# Substitutions in a nanobody against a Mycobacteroides ANTAR domain-containing protein

Target, the ANTAR domain-containing protein: MATPAEHLLAMKVLAARPVRDADDALILLQHLNIRTTDAVWEIVGRYFTDTVISDRSRLFVDDILGRAIRV

Starting nanobody, numbered sequentially along the chain: QVQLQESGGGLVQAGGSLTLSCAVSGLISYVFGVGWFRQAPGKEREFVAAIRLPGGRTYYTDSVKGRFTISRDNAKNTVFLQMNSLKPEDTAVYYCAASDRVGTKPLTKESDYAYWGQGTQVTVSS

In silico complex, binder last:
Amino acid sequence: MATPAEHLLAMKVLAARPVRDADDALILLQHLNIRTTDAVWEIVGRYFTDTVISDRSRLFVDDILGRAIRV
Amino acid sequence: QVQLQESGGGLVQAGGSLTLSCAVSGLISYVFGVGWFRQAPGKEREFVAAIRLPGGRTYYTDSVKGRFTISRDNAKNTVFLQMNSLKPEDTAVYYCAASDRVGTKPLTKESDYAYWGQGTQVTVSS
């Protein structure tokens, strides 16, 4: 059974809206105990089986992980 | 934006071993998999092995299973193909390639790869 939290994180990362998605994605990272960019991309790949990742999504992930680790 | 450079090719006797290297440079954060293909004279280029990044899942064509091992050195952004028990039919130009596709789809087709190296010759003599 797919987890709603992982699926939602994957959607937020692909949408990568700087204000709306950032706080939600940070909460999801903490809930899921995700600490690395590799773990984020593994989750995205689980729900989106063949996707090319945009620069916006990459910068988004780097930003939200930077904030999560410092907190 | 991603550059690939193969090395380690050469002449080796049947039964021997050889390690190919694929150095990945440029925007390496765009790379979600690395694969090896080979093309023998007069034949179509064929898939050999691939490794997913992240996760490290590996895939091999049947004819090399148990003889070839693909691996990664994260610190040096380098992928290796260890080739053991080499046979004359392994003679080919070997290409490394990089995929920008995230997912779980096996990376066994040329169309899965956006960036390609120039190739390195492997010759296995009997």

Every complex described here is modeled, so its contacts and binding outcomes are predictions rather than measurements.

1. G103N with T104L, both in CDR3, gives a predicted loss. In the parent sequence, G103 lies lightly against target G45, F48, T49 and D50, while T104 forms a backbone hydrogen bond with target T49. The candidate has no reliable pose. Crowding at 103 is plausible, but either substitution could be responsible.

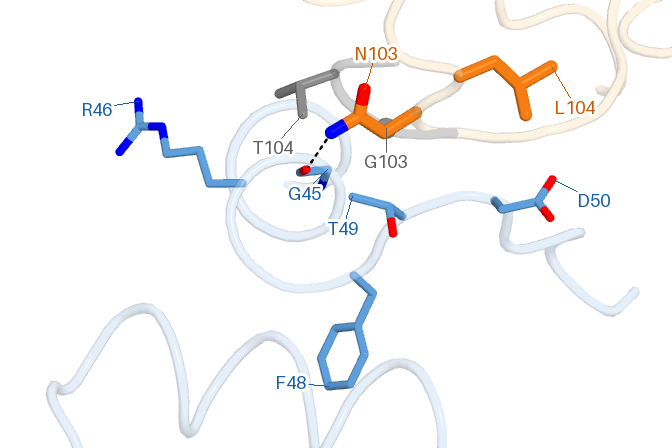
G103N and T104L near target G45, F48, T49 and D50, with old side chains gray, new ones orange and target residues blue. Only one of the repeated predictions is pictured each time, with dashes for its possible hydrogen bonds; a bond that most other predictions lack is treated as absent in the text.

2. S111E leaves predicted binding essentially unchanged. Neither serine nor glutamate makes a lasting target contact from this CDR3 position, so the added charge apparently finds no partner. The parent sequence stays.

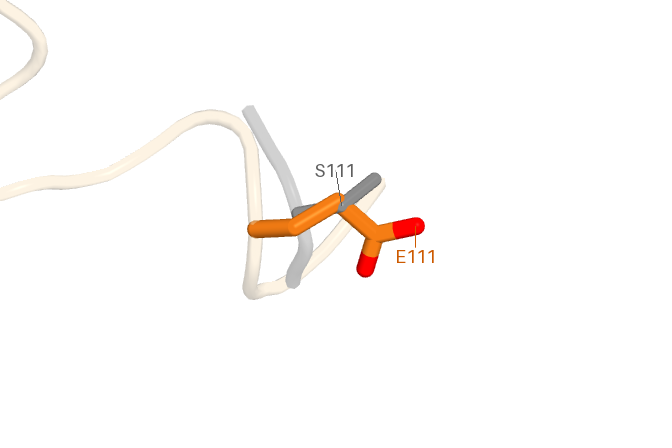
S111E, with no target residue close enough to be drawn.

3. V102N in CDR3 brings a large predicted gain. Valine packs against target V44 and I53 and pairs its backbone with target T51. Asparagine gives up V44, keeps the other interactions, and both packs against target W41 and hydrogen-bonds to its backbone. A small amide can suit a hydrophobic site when it finds such a partner. This candidate becomes the parent sequence.

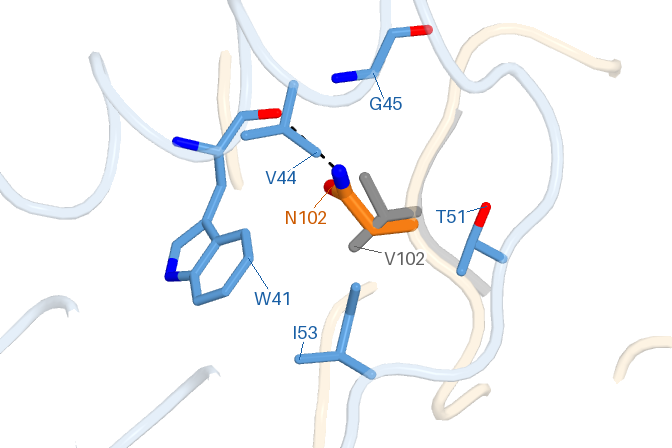
V102N among target W41, V44, G45, T51 and I53.

4. Combining R101N and G103T leads to a large predicted loss. R101, in CDR3, forms a salt bridge with target D50 and packs against target V52. The candidate removes that charge and puts a branched side chain at 103. It cannot be placed with confidence, and the two effects cannot be separated.

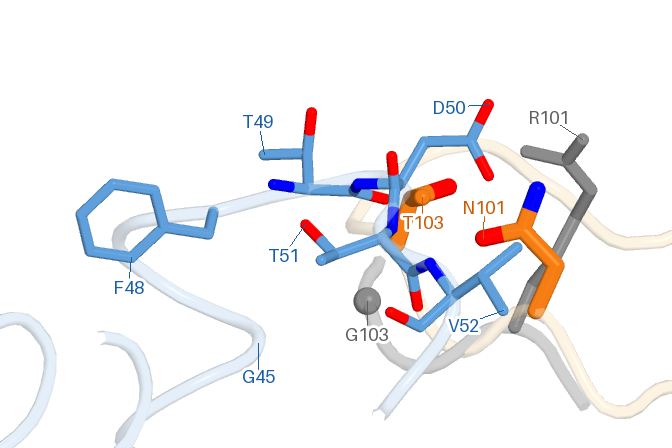
R101N and G103T overlaid on the parent pose, near target G45 and F48 through V52.

5. P54V in CDR2 and D100E in CDR3 together yield a predicted gain. V54 keeps proline's packing against target W41 and E42 and also reaches target D38. E100 only grazes the target, losing aspartate's packing against V52 and its backbone bond with I53. The contacts point toward valine as the helpful change, but it is not tested alone. Both enter the parent sequence.

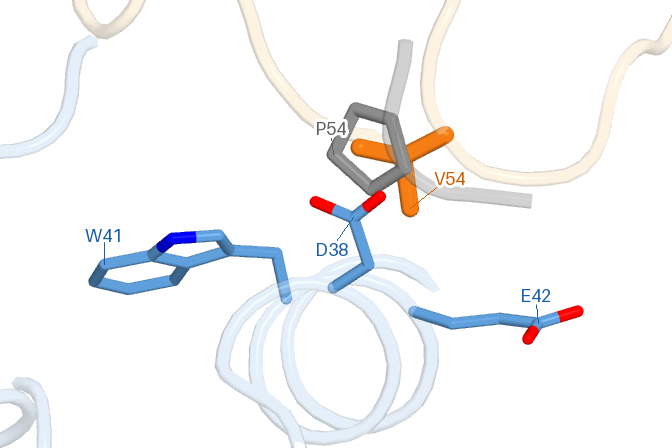
P54V beside target D38, W41 and E42.

6. With N102A, the predicted loss is large. Alanine retains the backbone bond with target T51 and the packing against target I53, but cannot hydrogen-bond to the backbone of target W41. New packing of binder Y30 against target D55 does not compensate. Together with candidate 3, this suggests that the amide's hydrogen bond is what makes N102 valuable.

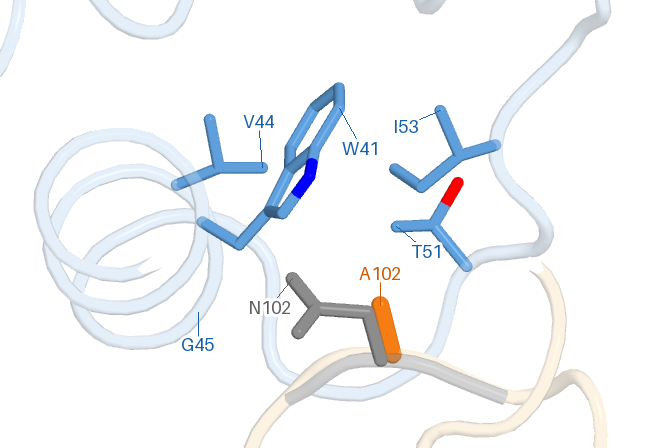
N102A among target W41, V44, G45, T51 and I53.

7. E100D paired with G103R produces a large predicted loss. Position 100 remains at the fringe of the interface. R103 forms a salt bridge with target D50, and binder T104 now packs against target G45. However, binder K105 loses its own salt bridge and packing with D50, along with its backbone bond to target T49. The arginine seems to gain its partner by disturbing the loop.

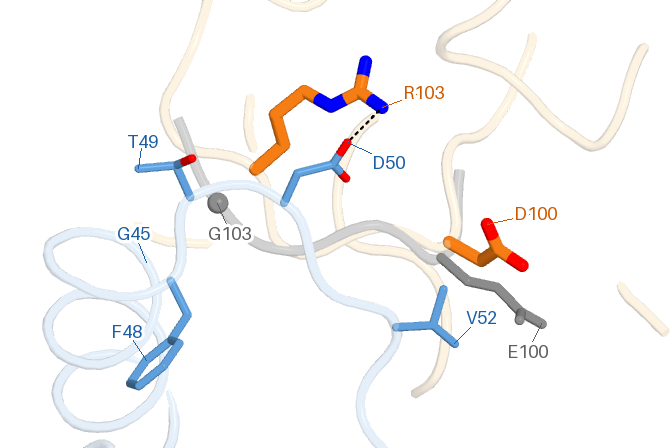
E100D and G103R near target G45, F48, T49, D50 and V52.

8. Y30S in CDR1 together with E100L results in a predicted gain. S30 loses tyrosine's hydrogen bond to target D55 but still packs against target R58, to which binder S29 now hydrogen-bonds. L100 restores the backbone bond with target I53, and an uncharged side chain may sit more comfortably beside the target's hydrophobic V52. Neither substitution can be credited alone, and both join the parent sequence.

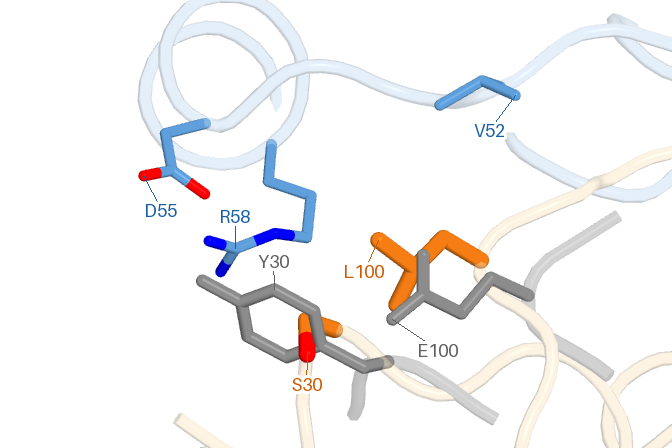
Y30S and E100L near target V52, D55 and R58.

9. S29Y causes a predicted loss. Tyrosine packs against target R58 in place of serine's hydrogen bond, and neighboring binder S30 loses its packing on that arginine. The ring appears to offer too little in return for the contacts it displaces.

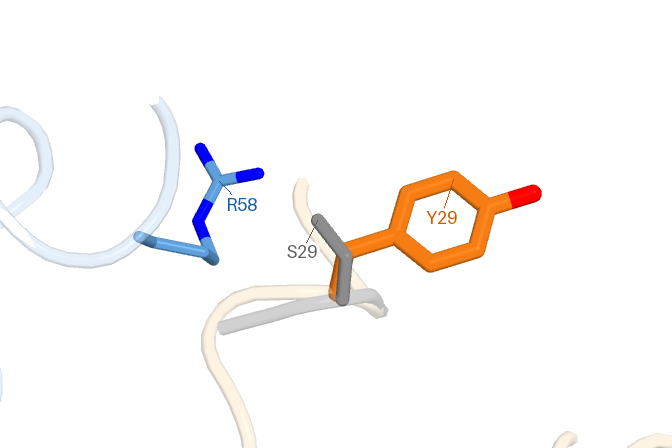
S29Y beside target R58.

10. For F32Y with G103D, the outcome is a large predicted loss. F32, in CDR1, packs against target W41 and I53, a nonpolar patch that may not welcome a hydroxyl. Aspartate at 103 would add both bulk and a like charge near target D50. These remain possibilities, since the model settles on no dependable pose.

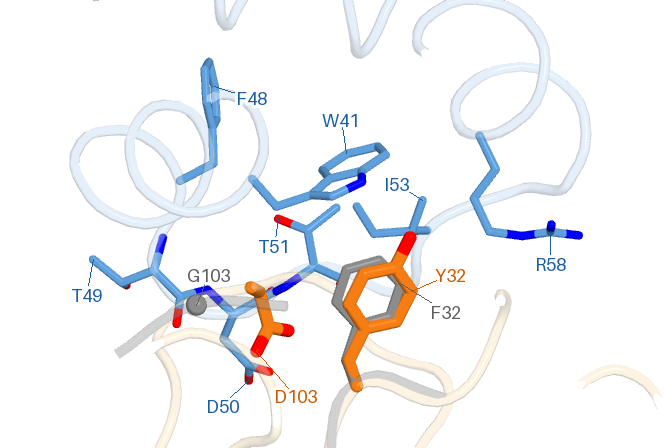
F32Y and G103D overlaid on the parent pose, near target W41, F48 through T51, I53 and R58.

11. G103R on its own gives a large predicted loss. The light contact of glycine with target G45, F48, T49 and D50 gives way to an uncertain binding mode. Here the position is isolated, and the result suggests that the loop needs glycine's small size or its backbone freedom.

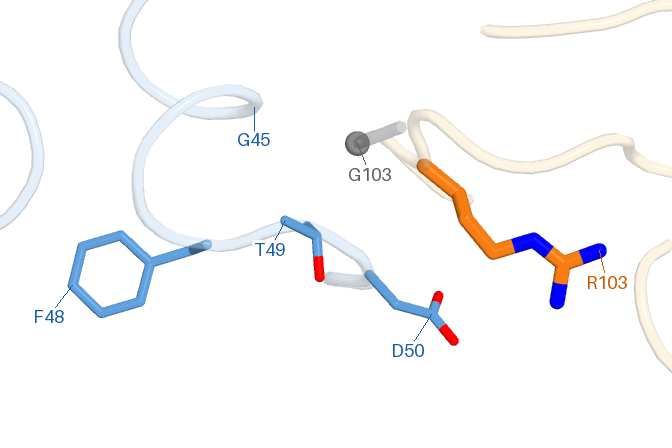
G103R near target G45, F48, T49 and D50.

12. Introducing F32E and R101Y brings a large predicted loss. Glutamate puts a charge where phenylalanine meets target W41 and I53, while tyrosine cannot reproduce arginine's salt bridge with target D50. Either could explain why no convincing complex emerges.

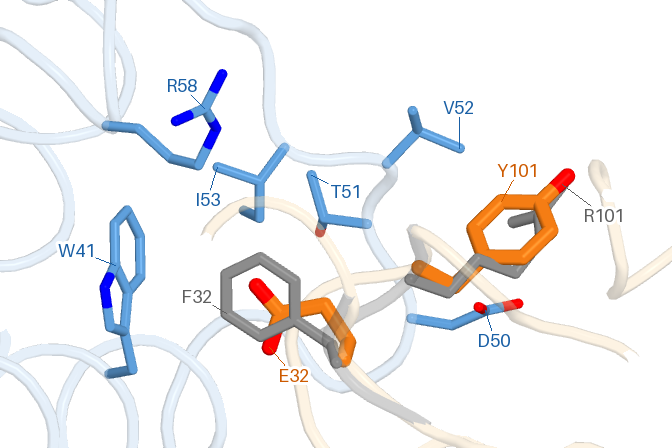
F32E and R101Y overlaid on the parent pose, near target W41, D50 through I53, and R58.

13. V54T and G55P in CDR2 lead to a predicted loss. Threonine packs against and hydrogen-bonds to target D38, but gives up valine's packing on target W41 and E42. P55 loses glycine's faint contact with E42 and may constrain the loop. The new hydrogen bond apparently does not make up for these combined costs.

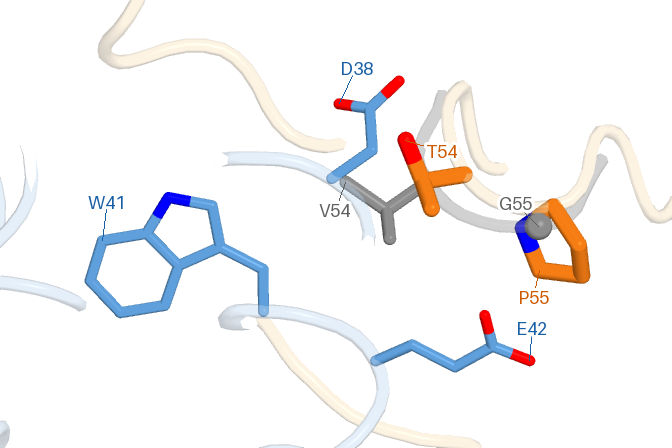
V54T and G55P near target D38, W41 and E42.

14. L100Y incurs a large predicted loss. Both leucine and tyrosine make the same backbone hydrogen bond with target I53, so the contacts do not explain the difference.

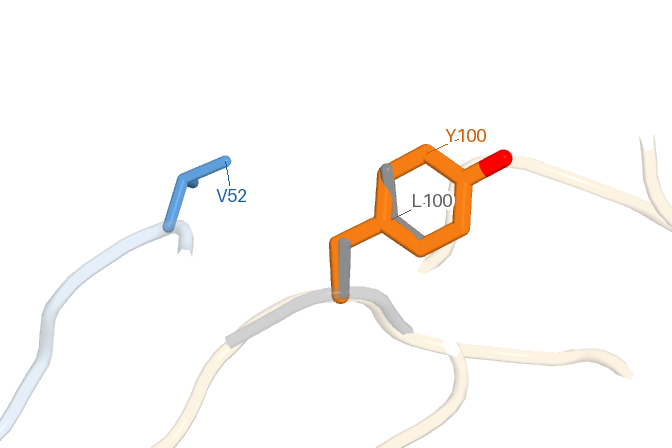
L100Y beside target V52.

15. When L53F in CDR2 is combined with R101N, a large predicted loss follows. Binder L53 brushes target D38, whereas phenylalanine makes no stable contact. N101 hydrogen-bonds to target D50 but lacks arginine's salt bridge and its packing on target V52. A short, neutral amide is probably a poor replacement, although F53 may share the blame.

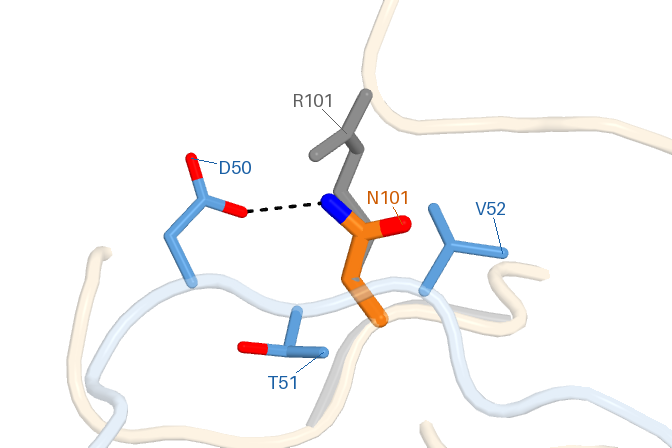
R101N near target D50, T51 and V52.

16. S29R makes no appreciable difference to predicted binding. Arginine trades serine's hydrogen bond with target R58 for a salt bridge with target D62, while bringing its positive charge close to R58. Attraction and repulsion may roughly cancel. The parent sequence keeps S29.

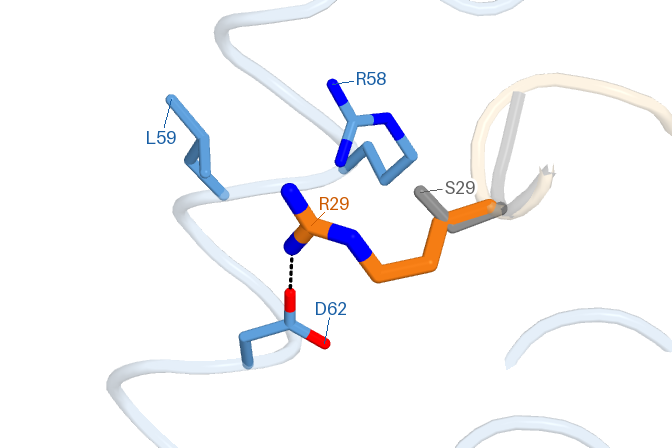
S29R near target R58, L59 and D62.

17. The CDR2 pair R52N and V54N shows a large predicted loss. In the parent sequence, binder R52 only skims target T49, while V54 packs against target W41 and E42. The candidate's pose is too uncertain to interpret. As in candidate 13, a polar residue at 54 accompanies a loss, though again alongside another substitution.

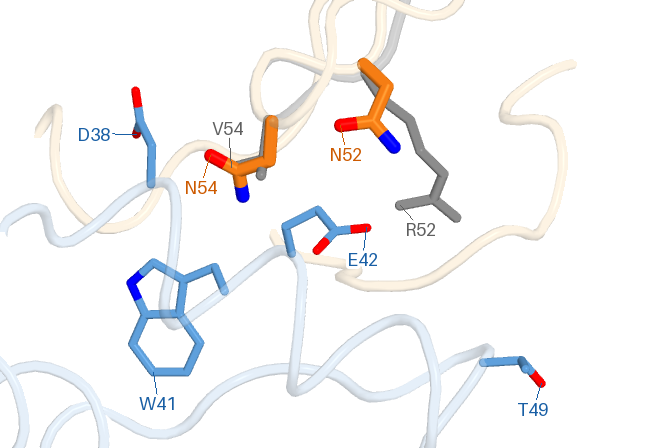
R52N and V54N near target D38, W41, E42 and T49.

18. F32Y with K105Q ends in a large predicted loss. The hydroxyl again alters the ring that rests on target W41 and I53. K105 bonds through its backbone to target T49 and packs against target D50, and glutamine removes its positive charge beside that acid. With no trustworthy pose, the cause stays unresolved.

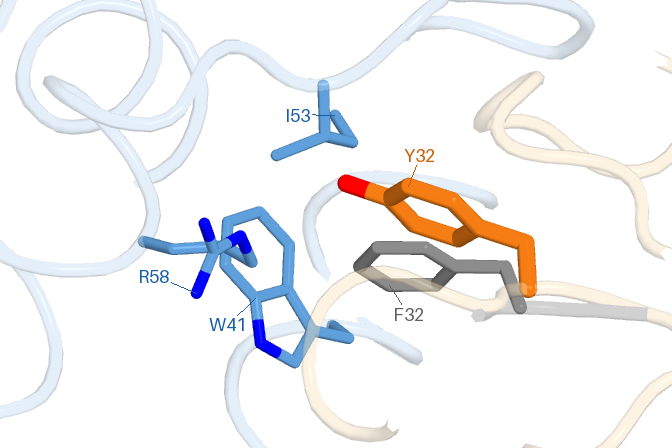
F32Y overlaid on the parent pose, near target W41, I53 and R58.

The best design is candidate 8, which carries Y30S, P54V, D100L and V102N. It has a confidently modeled interface and shows a large predicted gain over the starting nanobody.

Final sequence: QVQLQESGGGLVQAGGSLTLSCAVSGLISSVFGVGWFRQAPGKEREFVAAIRLVGGRTYYTDSVKGRFTISRDNAKNTVFLQMNSLKPEDTAVYYCAASLRNGTKPLTKESDYAYWGQGTQVTVSS

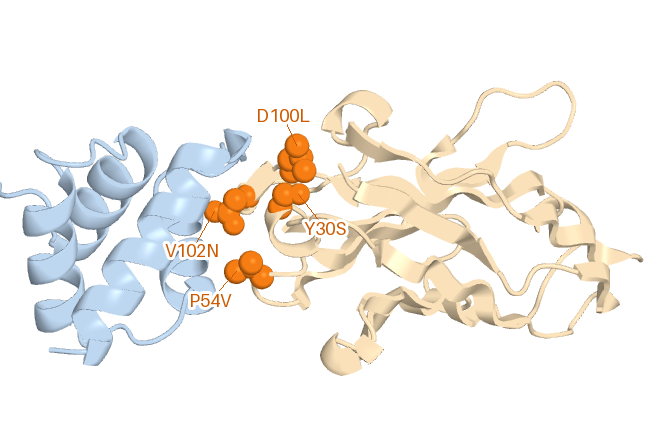
The final complex, with the target pale blue, the binder pale orange and the side chains that differ from the start as orange spheres.

Against this target, the predictions favor a CDR3 that runs along the target segment from T49 to I53, held by backbone hydrogen bonds from binder positions 100, 102, 104 and 105. The clearest side-chain preferences are asparagine at 102, which reaches the backbone of target W41, and glycine at 103, where every candidate with a replacement fares worse. Leucine at 100 is preferred to tyrosine. Long, positively charged R101 and K105 suit the area around target D50, though both are changed only in paired substitutions.

With the same caveat, the predictions favor nonpolar side chains around target W41: phenylalanine at binder position 32 and valine at 54. Small serines at 29 and 30 suit target R58, with arginine tolerated at 29. The changes to avoid are bulk at 103, tyrosine at 29 or 100, loss of the amide at 102, and new polar contacts that displace existing packing or backbone bonds.